# Replacements in a nanobody modelled against a DUF3994 protein

The target was a DUF3994 domain-containing protein from the Bacillus cereus group, and the binder was a 124-residue nanobody.

Target sequence: MFKGIVGTDEELGINDSNTSRYIKNERSIVGNYGIDLGEGFKTILDLKGDMTFAFYKYGDFPSRDSLMKGTYELDVPSLQLTLKLASVTEDGHKTQRTESFRYQVQNYDLNMLQLYSADEDVRMRLIKQG

Starting design: QVQLVESGGGLVQAGDSLRLACAASGIDDDFVVRGWFRQAPGKEREYIARIGGEKGKAYYADSVKGRYTISRDNAKNTAYLQMNSLKPEDTANYYCAAGYPFLPSDSDLNYDYWGQGTQVTVSS

In silico complex, binder last:
Amino acid sequence: MFKGIVGTDEELGINDSNTSRYIKNERSIVGNYGIDLGEGFKTILDLKGDMTFAFYKYGDFPSRDSLMKGTYELDVPSLQLTLKLASVTEDGHKTQRTESFRYQVQNYDLNMLQLYSADEDVRMRLIKQG
Amino acid sequence: QVQLVESGGGLVQAGDSLRLACAASGIDDDFVVRGWFRQAPGKEREYIARIGGEKGKAYYADSVKGRYTISRDNAKNTAYLQMNSLKPEDTANYYCAAGYPFLPSDSDLNYDYWGQGTQVTVSS
Repeated sequence: MFKGIVGTDEELGINDSNTSRYIKNERSIVGNYGIDLGEGFKTILDLKGDMTFAFYKYGDFPSRDSLMKGTYELDVPSLQLTLKLASVTEDGHKTQRTESFRYQVQNYDLNMLQLYSADEDVRMRLIKQG
Repeated sequence: QVQLVESGGGLVQAGDSLRLACAASGIDDDFVVRGWFRQAPGKEREYIARIGGEKGKAYYADSVKGRYTISRDNAKNTAYLQMNSLKPEDTANYYCAAGYPFLPSDSDLNYDYWGQGTQVTVSS
């Protein structure tokens, strides 16, 4: 249940009108996204047109480069994004995986994808790279 | 630029309590999970605990469950690790970390930013 009695969706950060305007189908959020960390993005999420994803992570100190791959689903009526992790490659070593991660799309325009993780109570603002 | 600075480490006796703090700068509250890891000499880094936003659950490794409590104070941009009933095997360098929840959150792969560490030594 949204807090419609207490405040608007914009005030609560749950949705804005651009999200329904720009999300028309399961592929609407195809793109290459970085987390907005100022100069230099450390985390890249690539949502591809074939419904696969790649997640590139290279950290600051002390860091390890990693590549995560899998498939994604976007449920348009609920705006739920599910990432189904299939593999992780770290330092050239590949491990098979089966975890799934679910996020609510809280905001989307042509340049920004905002996701919410209820499990962690964290919002993630991803900036389209191109 | 993100920076994490741990404090509160020291030498204590078995059974004592100690509170670690991790002050952060350059992090937006809405975008990261905070975690604690530790590394004893000659061993791999071990996951201890994590916490996300205020409504998120705190999670703990089995080795510390019931003895450690993680919390955060968003006004100070600081995460805390309260460690009770300390044992000599808790002796380690303790690291705070921050990351984005796209991976299993008990993995150091999920954490992009790391502090320098603070030493905790528990004598018997």

Every structure and effect reported here came from computational prediction, and none was measured. Numbering is sequential along each chain rather than by an antibody scheme.

In the starting design, CDR1 and CDR2 lay along the target's E120–R125 stretch, with salt bridges from binder D30 to target R123 and from binder R50 to target E120. CDR3 covered a largely hydrophobic face: Y100 rested on target I35 and L37, F102 on a patch including F55, L83 and M124, and L103 on F55 and M68. Each step was built on, and compared with, the parent sequence, meaning the best design up to that point.

## Step 1: G53D/L103K

Following G53D/L103K, the binder was predicted to bind much less tightly, and the parent sequence was kept. No reliable pose emerged, so any explanation rests on the old contacts. Binder G53 had paired with the backbone of target E120 and D121, where an aspartate may be repelled, while K103 would have brought a charge against target F55 and M68.

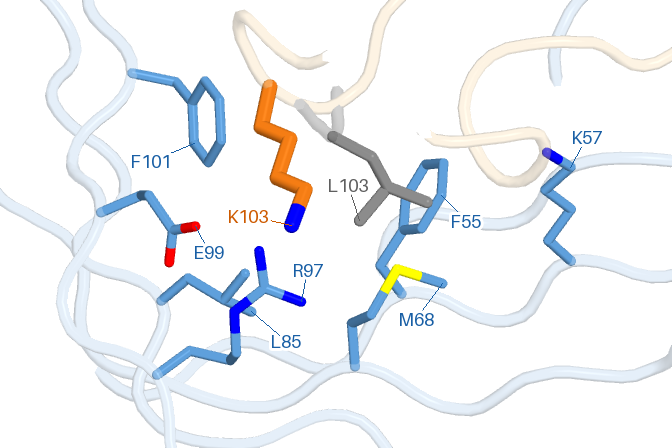
L103K, laid onto the earlier pose near target F55, M68 and F101, with the old side chain gray, the new one orange and target residues blue. Each close-up shows one of several predicted models, with close polar atoms joined by dashes; the text goes by what most predictions agree on, which may be fewer bonds.

## Step 2: D30W/V32I

Through D30W/V32I the binder was modified, and its predicted affinity held about steady, leaving the parent sequence unchanged. W30 only grazed target R123, giving up the aspartate's salt bridge and backbone hydrogen bond, and I32 found no steady partner. The pose shifted and binder E54 bridged to R123 instead, which may have compensated.

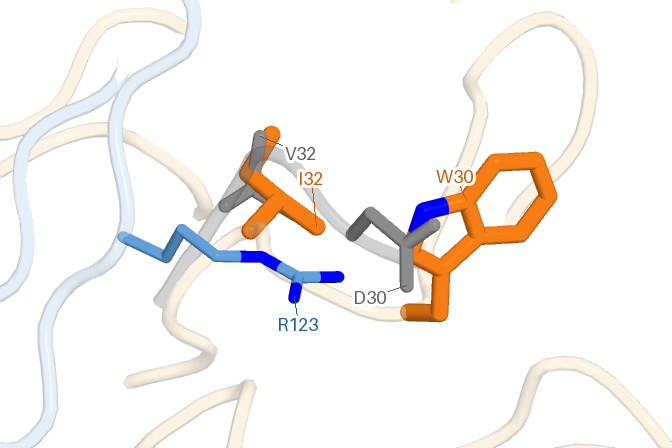
D30W/V32I beside target R123, with the old binder laid onto the new pose.

## Step 3: F102L/L103F/D108S

F102L/L103F/D108S left modelled affinity essentially unchanged and was not adopted. The smaller L102 lost target L45 and L126, while the larger F103 added target F53, L83 and F101. S108 gave up the salt bridge to target R64. The hydrophobic face appeared to tolerate a redistribution of bulk between the two neighbouring binder positions.

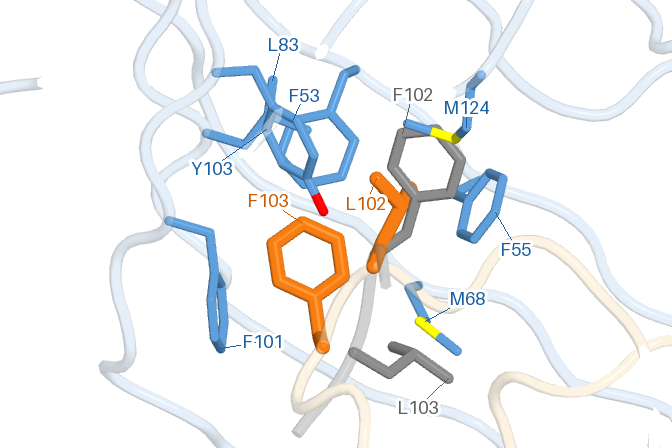
F102L/L103F among target F53, F55, M68, L83, F101, Y103 and M124.

## Step 4: G56R/L109S/N110D

For G56R/L109S/N110D, binding was expected to decrease relative to the parent sequence, which was retained. Binder L109 had packed on target E90 and hydrogen-bonded through its backbone to target K57, whereas the short S109 made only glancing contact. R56 and D110 formed backbone hydrogen bonds to target D121 and K57 respectively, but neither new charge made a salt bridge.

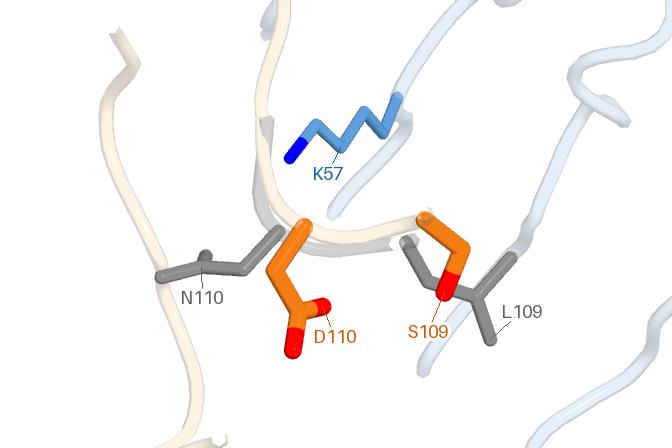
L109S/N110D near target K57, with the old binder laid onto the new pose.

## Step 5: Y100D/L109D/Y113F

With Y100D/L109D/Y113F in place, predicted binding was far weaker, and the variant was dropped. It had no trustworthy pose. Plausibly, D100 was ill suited to target I35 and L37, where the tyrosine had packed, and D109 put one acid beside another, target E90. The milder Y113F, at a position that had touched target L37 and K42, could not be judged separately.

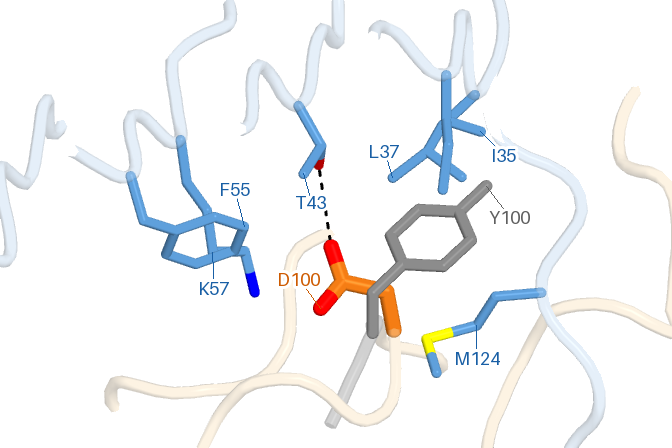
Y100D near target I35, L37, F55, K57 and M124.

## Step 6: E54K/L103I

The computed affinity of E54K/L103I came out about even with the parent sequence, which stayed. I103 packed on target F55 and M68 just as leucine had. Binder position 54 kept its hydrogen bond to target D121 despite the charge reversal, consistent with a bond made by the backbone.

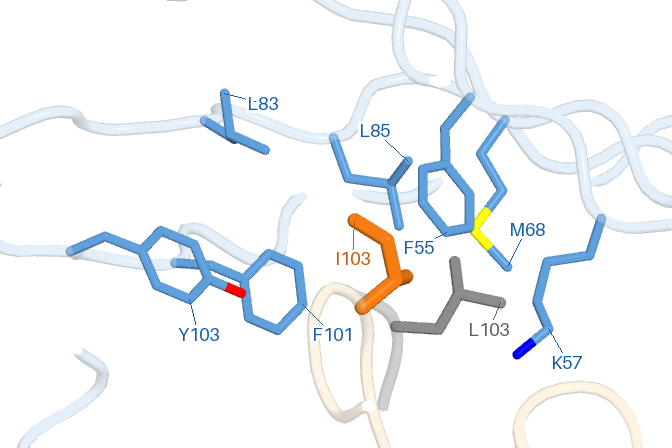
L103I beside target F55, M68, L83 and F101.

## Step 7: D30E/G52R/D108Q

After D30E/G52R/D108Q, the binder was predicted to bind less tightly and was set aside. R52 gained a salt bridge to target E120 and packed on V122, but E30 lost target R123, and Q108 exchanged the bridge to target R64 for a backbone hydrogen bond to E90. The pose shifted, costing binder F31, V33 and G53 contacts along the E120–R125 stretch. The new bridge apparently did not cover those losses.

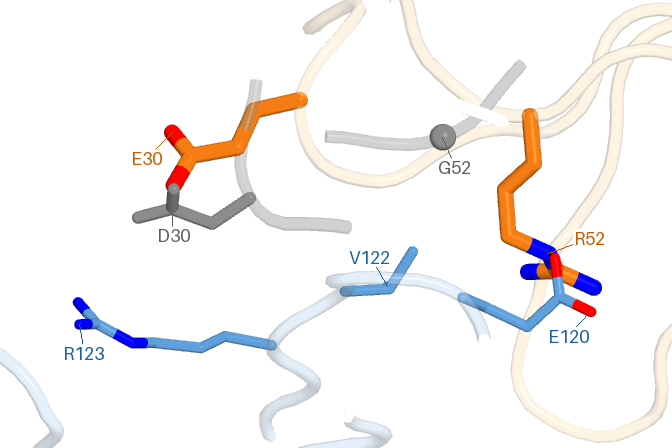
G52R/D30E near target E120, V122 and R123.

## Step 8: L103Y/P104A

With L103Y/P104A introduced, predicted affinity rose, and the variant became the parent sequence. In a shifted pose, binder Y103 left target F55, packed on M68, L85, V88, R97 and F101, and hydrogen-bonded to E90. A104 gave up the proline's packing on target E99 and F101. Tyrosine seemed suited to a hydrophobic site with an acidic rim, although removing the rigid proline may also have helped the loop settle.

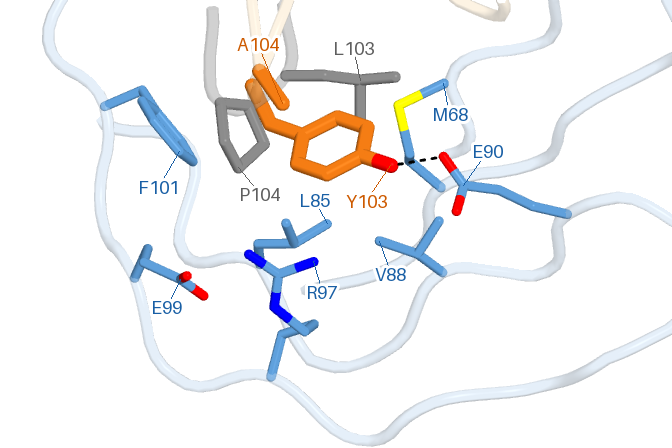
L103Y/P104A among target M68, L85, V88, E90, R97, E99 and F101.

## Step 9: G53S/Y100L/F102L

G53S/Y100L/F102L raised modelled affinity, and all three replacements were carried forward. S53 kept the backbone pairing with target D121. L100 packed on target I35, V122 and M124 and preserved the backbone hydrogen bond to target K57. L102 touched only target F55, K57 and M68, a smaller patch than the phenylalanine had covered.

Elsewhere, binder D30 regained its bridge to target R123, and F31 its packing on target R125. Smaller CDR3 side chains may have let the binder seat better, but no single replacement could be credited.

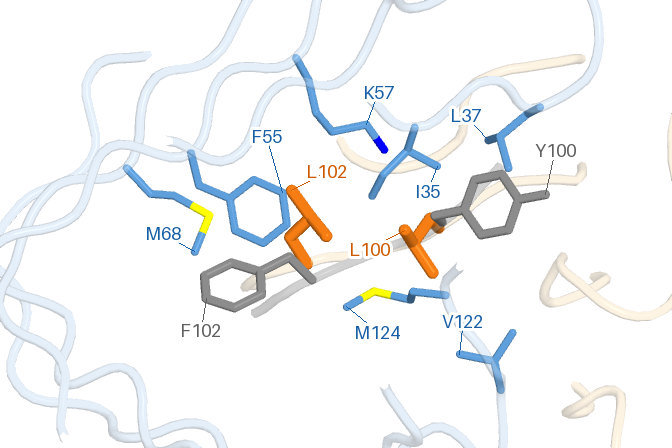
F102L/Y100L against target I35, L37, F55, K57, M68, V122 and M124.

## Step 10: S107R/L109R

For S107R/L109R, binding was expected to increase, and this variant became the parent sequence. Binder S107 had lacked a steady partner, and L109 had only packed on target R64. Now R107 bridged to target E90, while R109 bridged to E90 and D91 and hydrogen-bonded along the target's S63–D65 loop. The long, positive side chains appeared to gain more from these acids than they lost by approaching target R97 and R64.

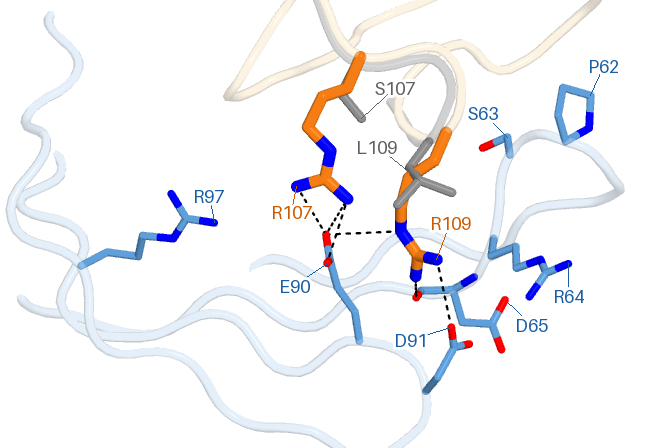
L109R/S107R near target P62–D65, E90, D91 and R97.

## Step 11: G56K/P101G

With G56K/P101G in place, predicted binding was weaker, so the parent sequence stood. K56 made the same backbone hydrogen bond to target D121 as glycine, without a salt bridge. Binder position 101 touched the target only lightly before and after. Binder V2 lost contacts with target G38 and E39, and E54 its backbone pairing with D121. Glycine may have loosened CDR3, but the local contacts gave no clear explanation.

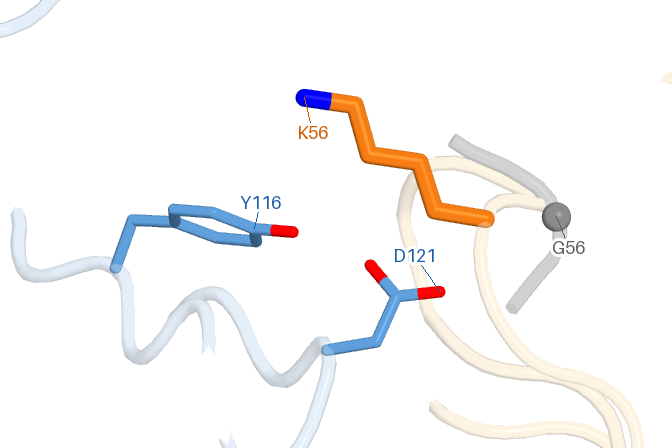
G56K near target Y116 and D121.

## Step 12: G56K/G99L

The computed affinity of G56K/G99L came out far behind, and the variant was discarded. K56 again kept only the backbone bond to target D121. Binder G99 had brushed target L37, but L99 made no steady contact, the pose moved, and binder V2 lost target G38 and E39. This suggested that the base of CDR3 had little room for a side chain.

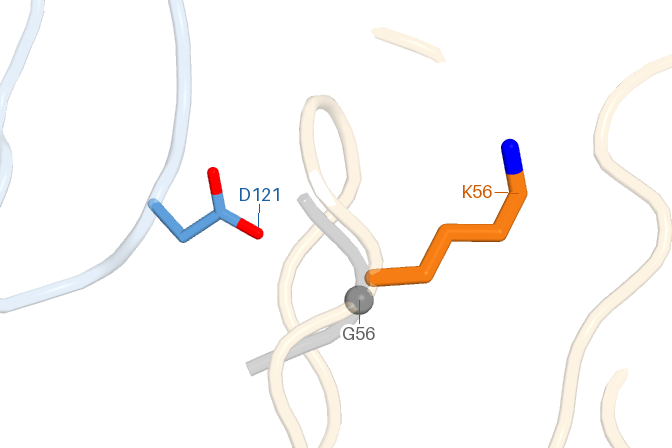
G56K beside target D121.

## Step 13: L100F/Y103L

Following L100F/Y103L, the binder was predicted to bind much less tightly, and neither replacement was kept. F100 retained only target M124, losing I35, L37, V122 and the backbone bond to target K57. L103 still packed on target M68 and F101 but lost V88 and, lacking a hydroxyl, the bond to E90. Both sites remained hydrophobic, so shape and hydrogen bonding probably mattered too.

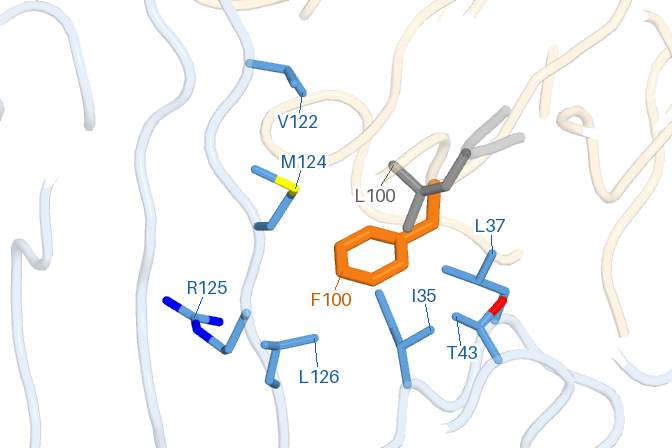
L100F near target I35, L37, V122 and M124.

## Step 14: V33I/S105R/R109N

Through V33I/S105R/R109N, predicted affinity fell, and the parent sequence remained. I33 added packing on target E120, and R105 turned the serine's hydrogen bond to E120 into a salt bridge. The short, neutral N109, however, reduced the arginine's network to a hydrogen bond with target E90. Losing the bridges and the hold on the S63–D65 loop likely outweighed the gains.

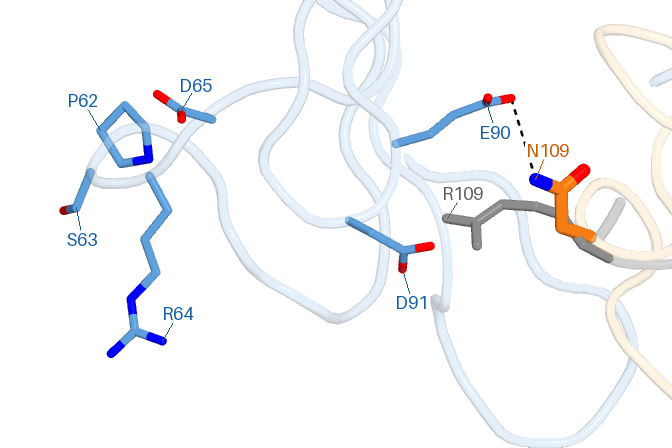
R109N near target P62–D65, E90 and D91.

## Step 15: D28Y/S53Y/Y103K

D28Y/S53Y/Y103K lowered modelled affinity and was not taken forward. Y28 made new contacts with target D36–G38, and Y53 kept the backbone pairing with target D121. K103 lost the tyrosine's bond to target E90 and lay against F55 and M68, near the like-charged target K57. That setting was probably unfavorable for lysine, and binder L100 also lost several contacts.

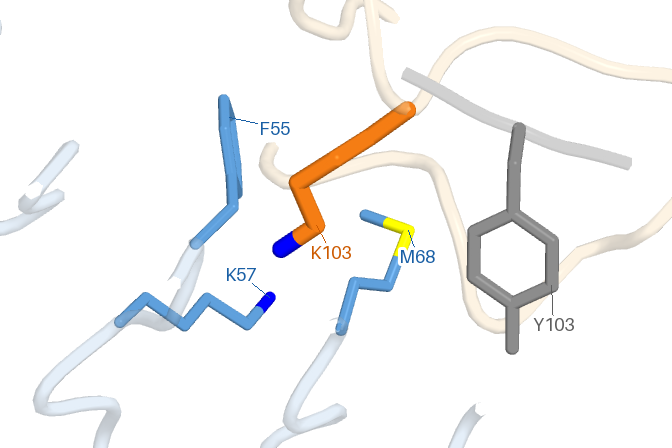
Y103K near target F55, K57 and M68, with the old binder laid onto the new pose.

## Step 16: G26K/Y103K

For G26K/Y103K, binding was expected to decrease sharply, and the parent sequence was kept. K26, like the glycine, hardly reached the target. K103 held on to target F101 but lost M68, V88 and E90, and this time approached target R97. With so little changing at binder position 26, the lysine at 103 was the likelier cause.

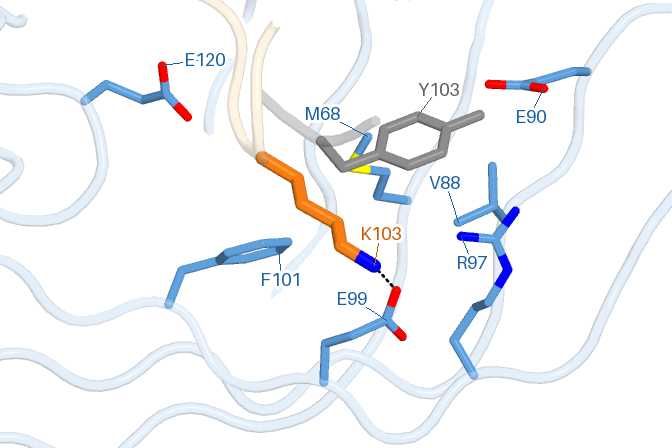
Y103K near target M68, V88, E90, R97 and F101.

## Step 17: I27F/K55F

With I27F/K55F in place, predicted binding was weaker, and the variant was passed over. F27 stayed at the fringe of target L37 and G38. F55 in the binder kept the lysine's contacts with target D121 and added packing on Y116. Binder V2 and Y113 lost target G38 and E39 respectively. Removing a positive charge beside D121 may have cost something, though the contacts did not settle the cause.

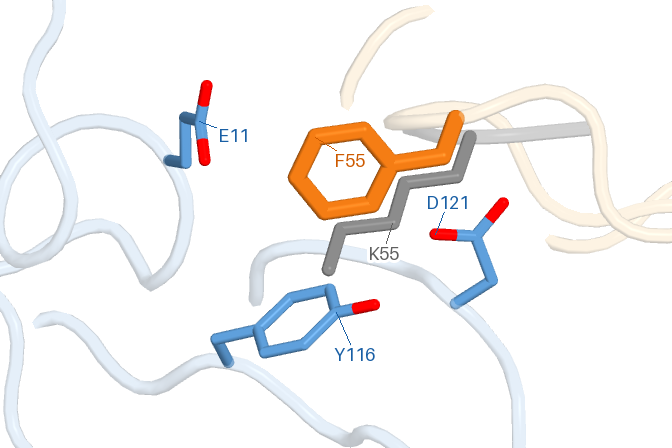
K55F near target E11, Y116 and D121.

## Step 18: G99S/Y103F/R109L

The computed affinity of G99S/Y103F/R109L came out far behind the parent sequence, which was retained. In a shifted pose, S99 made no steady contact. F103 packed on target F53, F55, M68, L83 and F101 but could not hydrogen-bond to E90, and L109 traded the arginine's network for a backbone bond to target K57. Losing both links to E90 was a plausible cause, as was replacing G99.

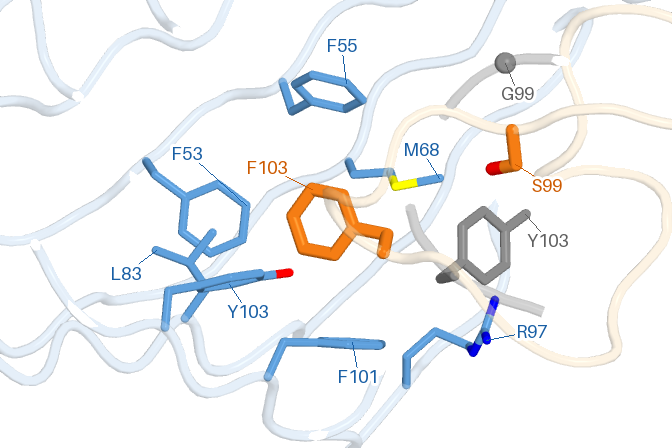
Y103F/G99S with target F53, F55, M68, L83, R97, F101 and Y103.

## The final design and what the target favors

The best design was that of step 10, carrying G53S/Y100L/F102L/L103Y/P104A/S107R/L109R. It was predicted to bind far better than the starting design, with a confidently modelled interface.

Final sequence: QVQLVESGGGLVQAGDSLRLACAASGIDDDFVVRGWFRQAPGKEREYIARIGSEKGKAYYADSVKGRYTISRDNAKNTAYLQMNSLKPEDTANYYCAAGLPLYASDRDRNYDYWGQGTQVTVSS

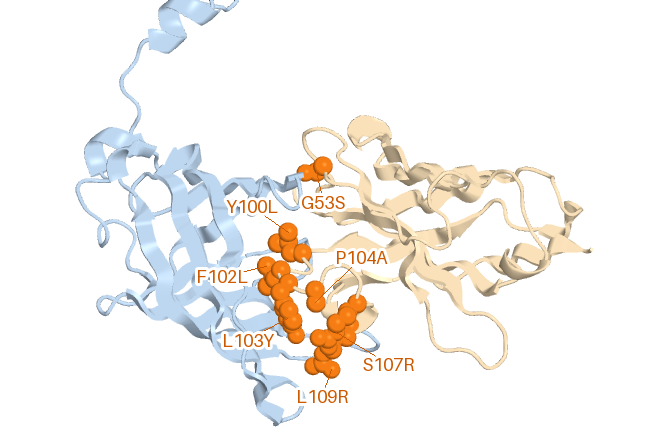
The final complex, with the target pale blue, the binder pale orange and side chains differing from the start as orange spheres.

The predictions favored a CDR3 that covered the target's hydrophobic face and engaged its acidic rim. Binder positions 100 and 102 suited leucine, the first against target I35, L37, V122 and M124, the second against F55 and M68. Position 103 suited tyrosine, with its ring on target M68, V88 and F101 and its hydroxyl at E90. Positions 107 and 109 suited arginines, long enough to bridge to target E90 and, from 109, to D91.

CDR2 positions 53–57 held target D121 largely through backbone hydrogen bonds, and extra positive charge at 54 or 56 showed no predicted benefit. Around them, binder R50 paired with target E120, D30 and E54 paired with target R123, and F31 packed along R123–R125.

The predictions argued against charges at binder positions 100 and 103, short or acidic side chains at 109, and replacing the glycines at 56 and 99. Because every step combined replacements, these preferences remain inferences about individual positions.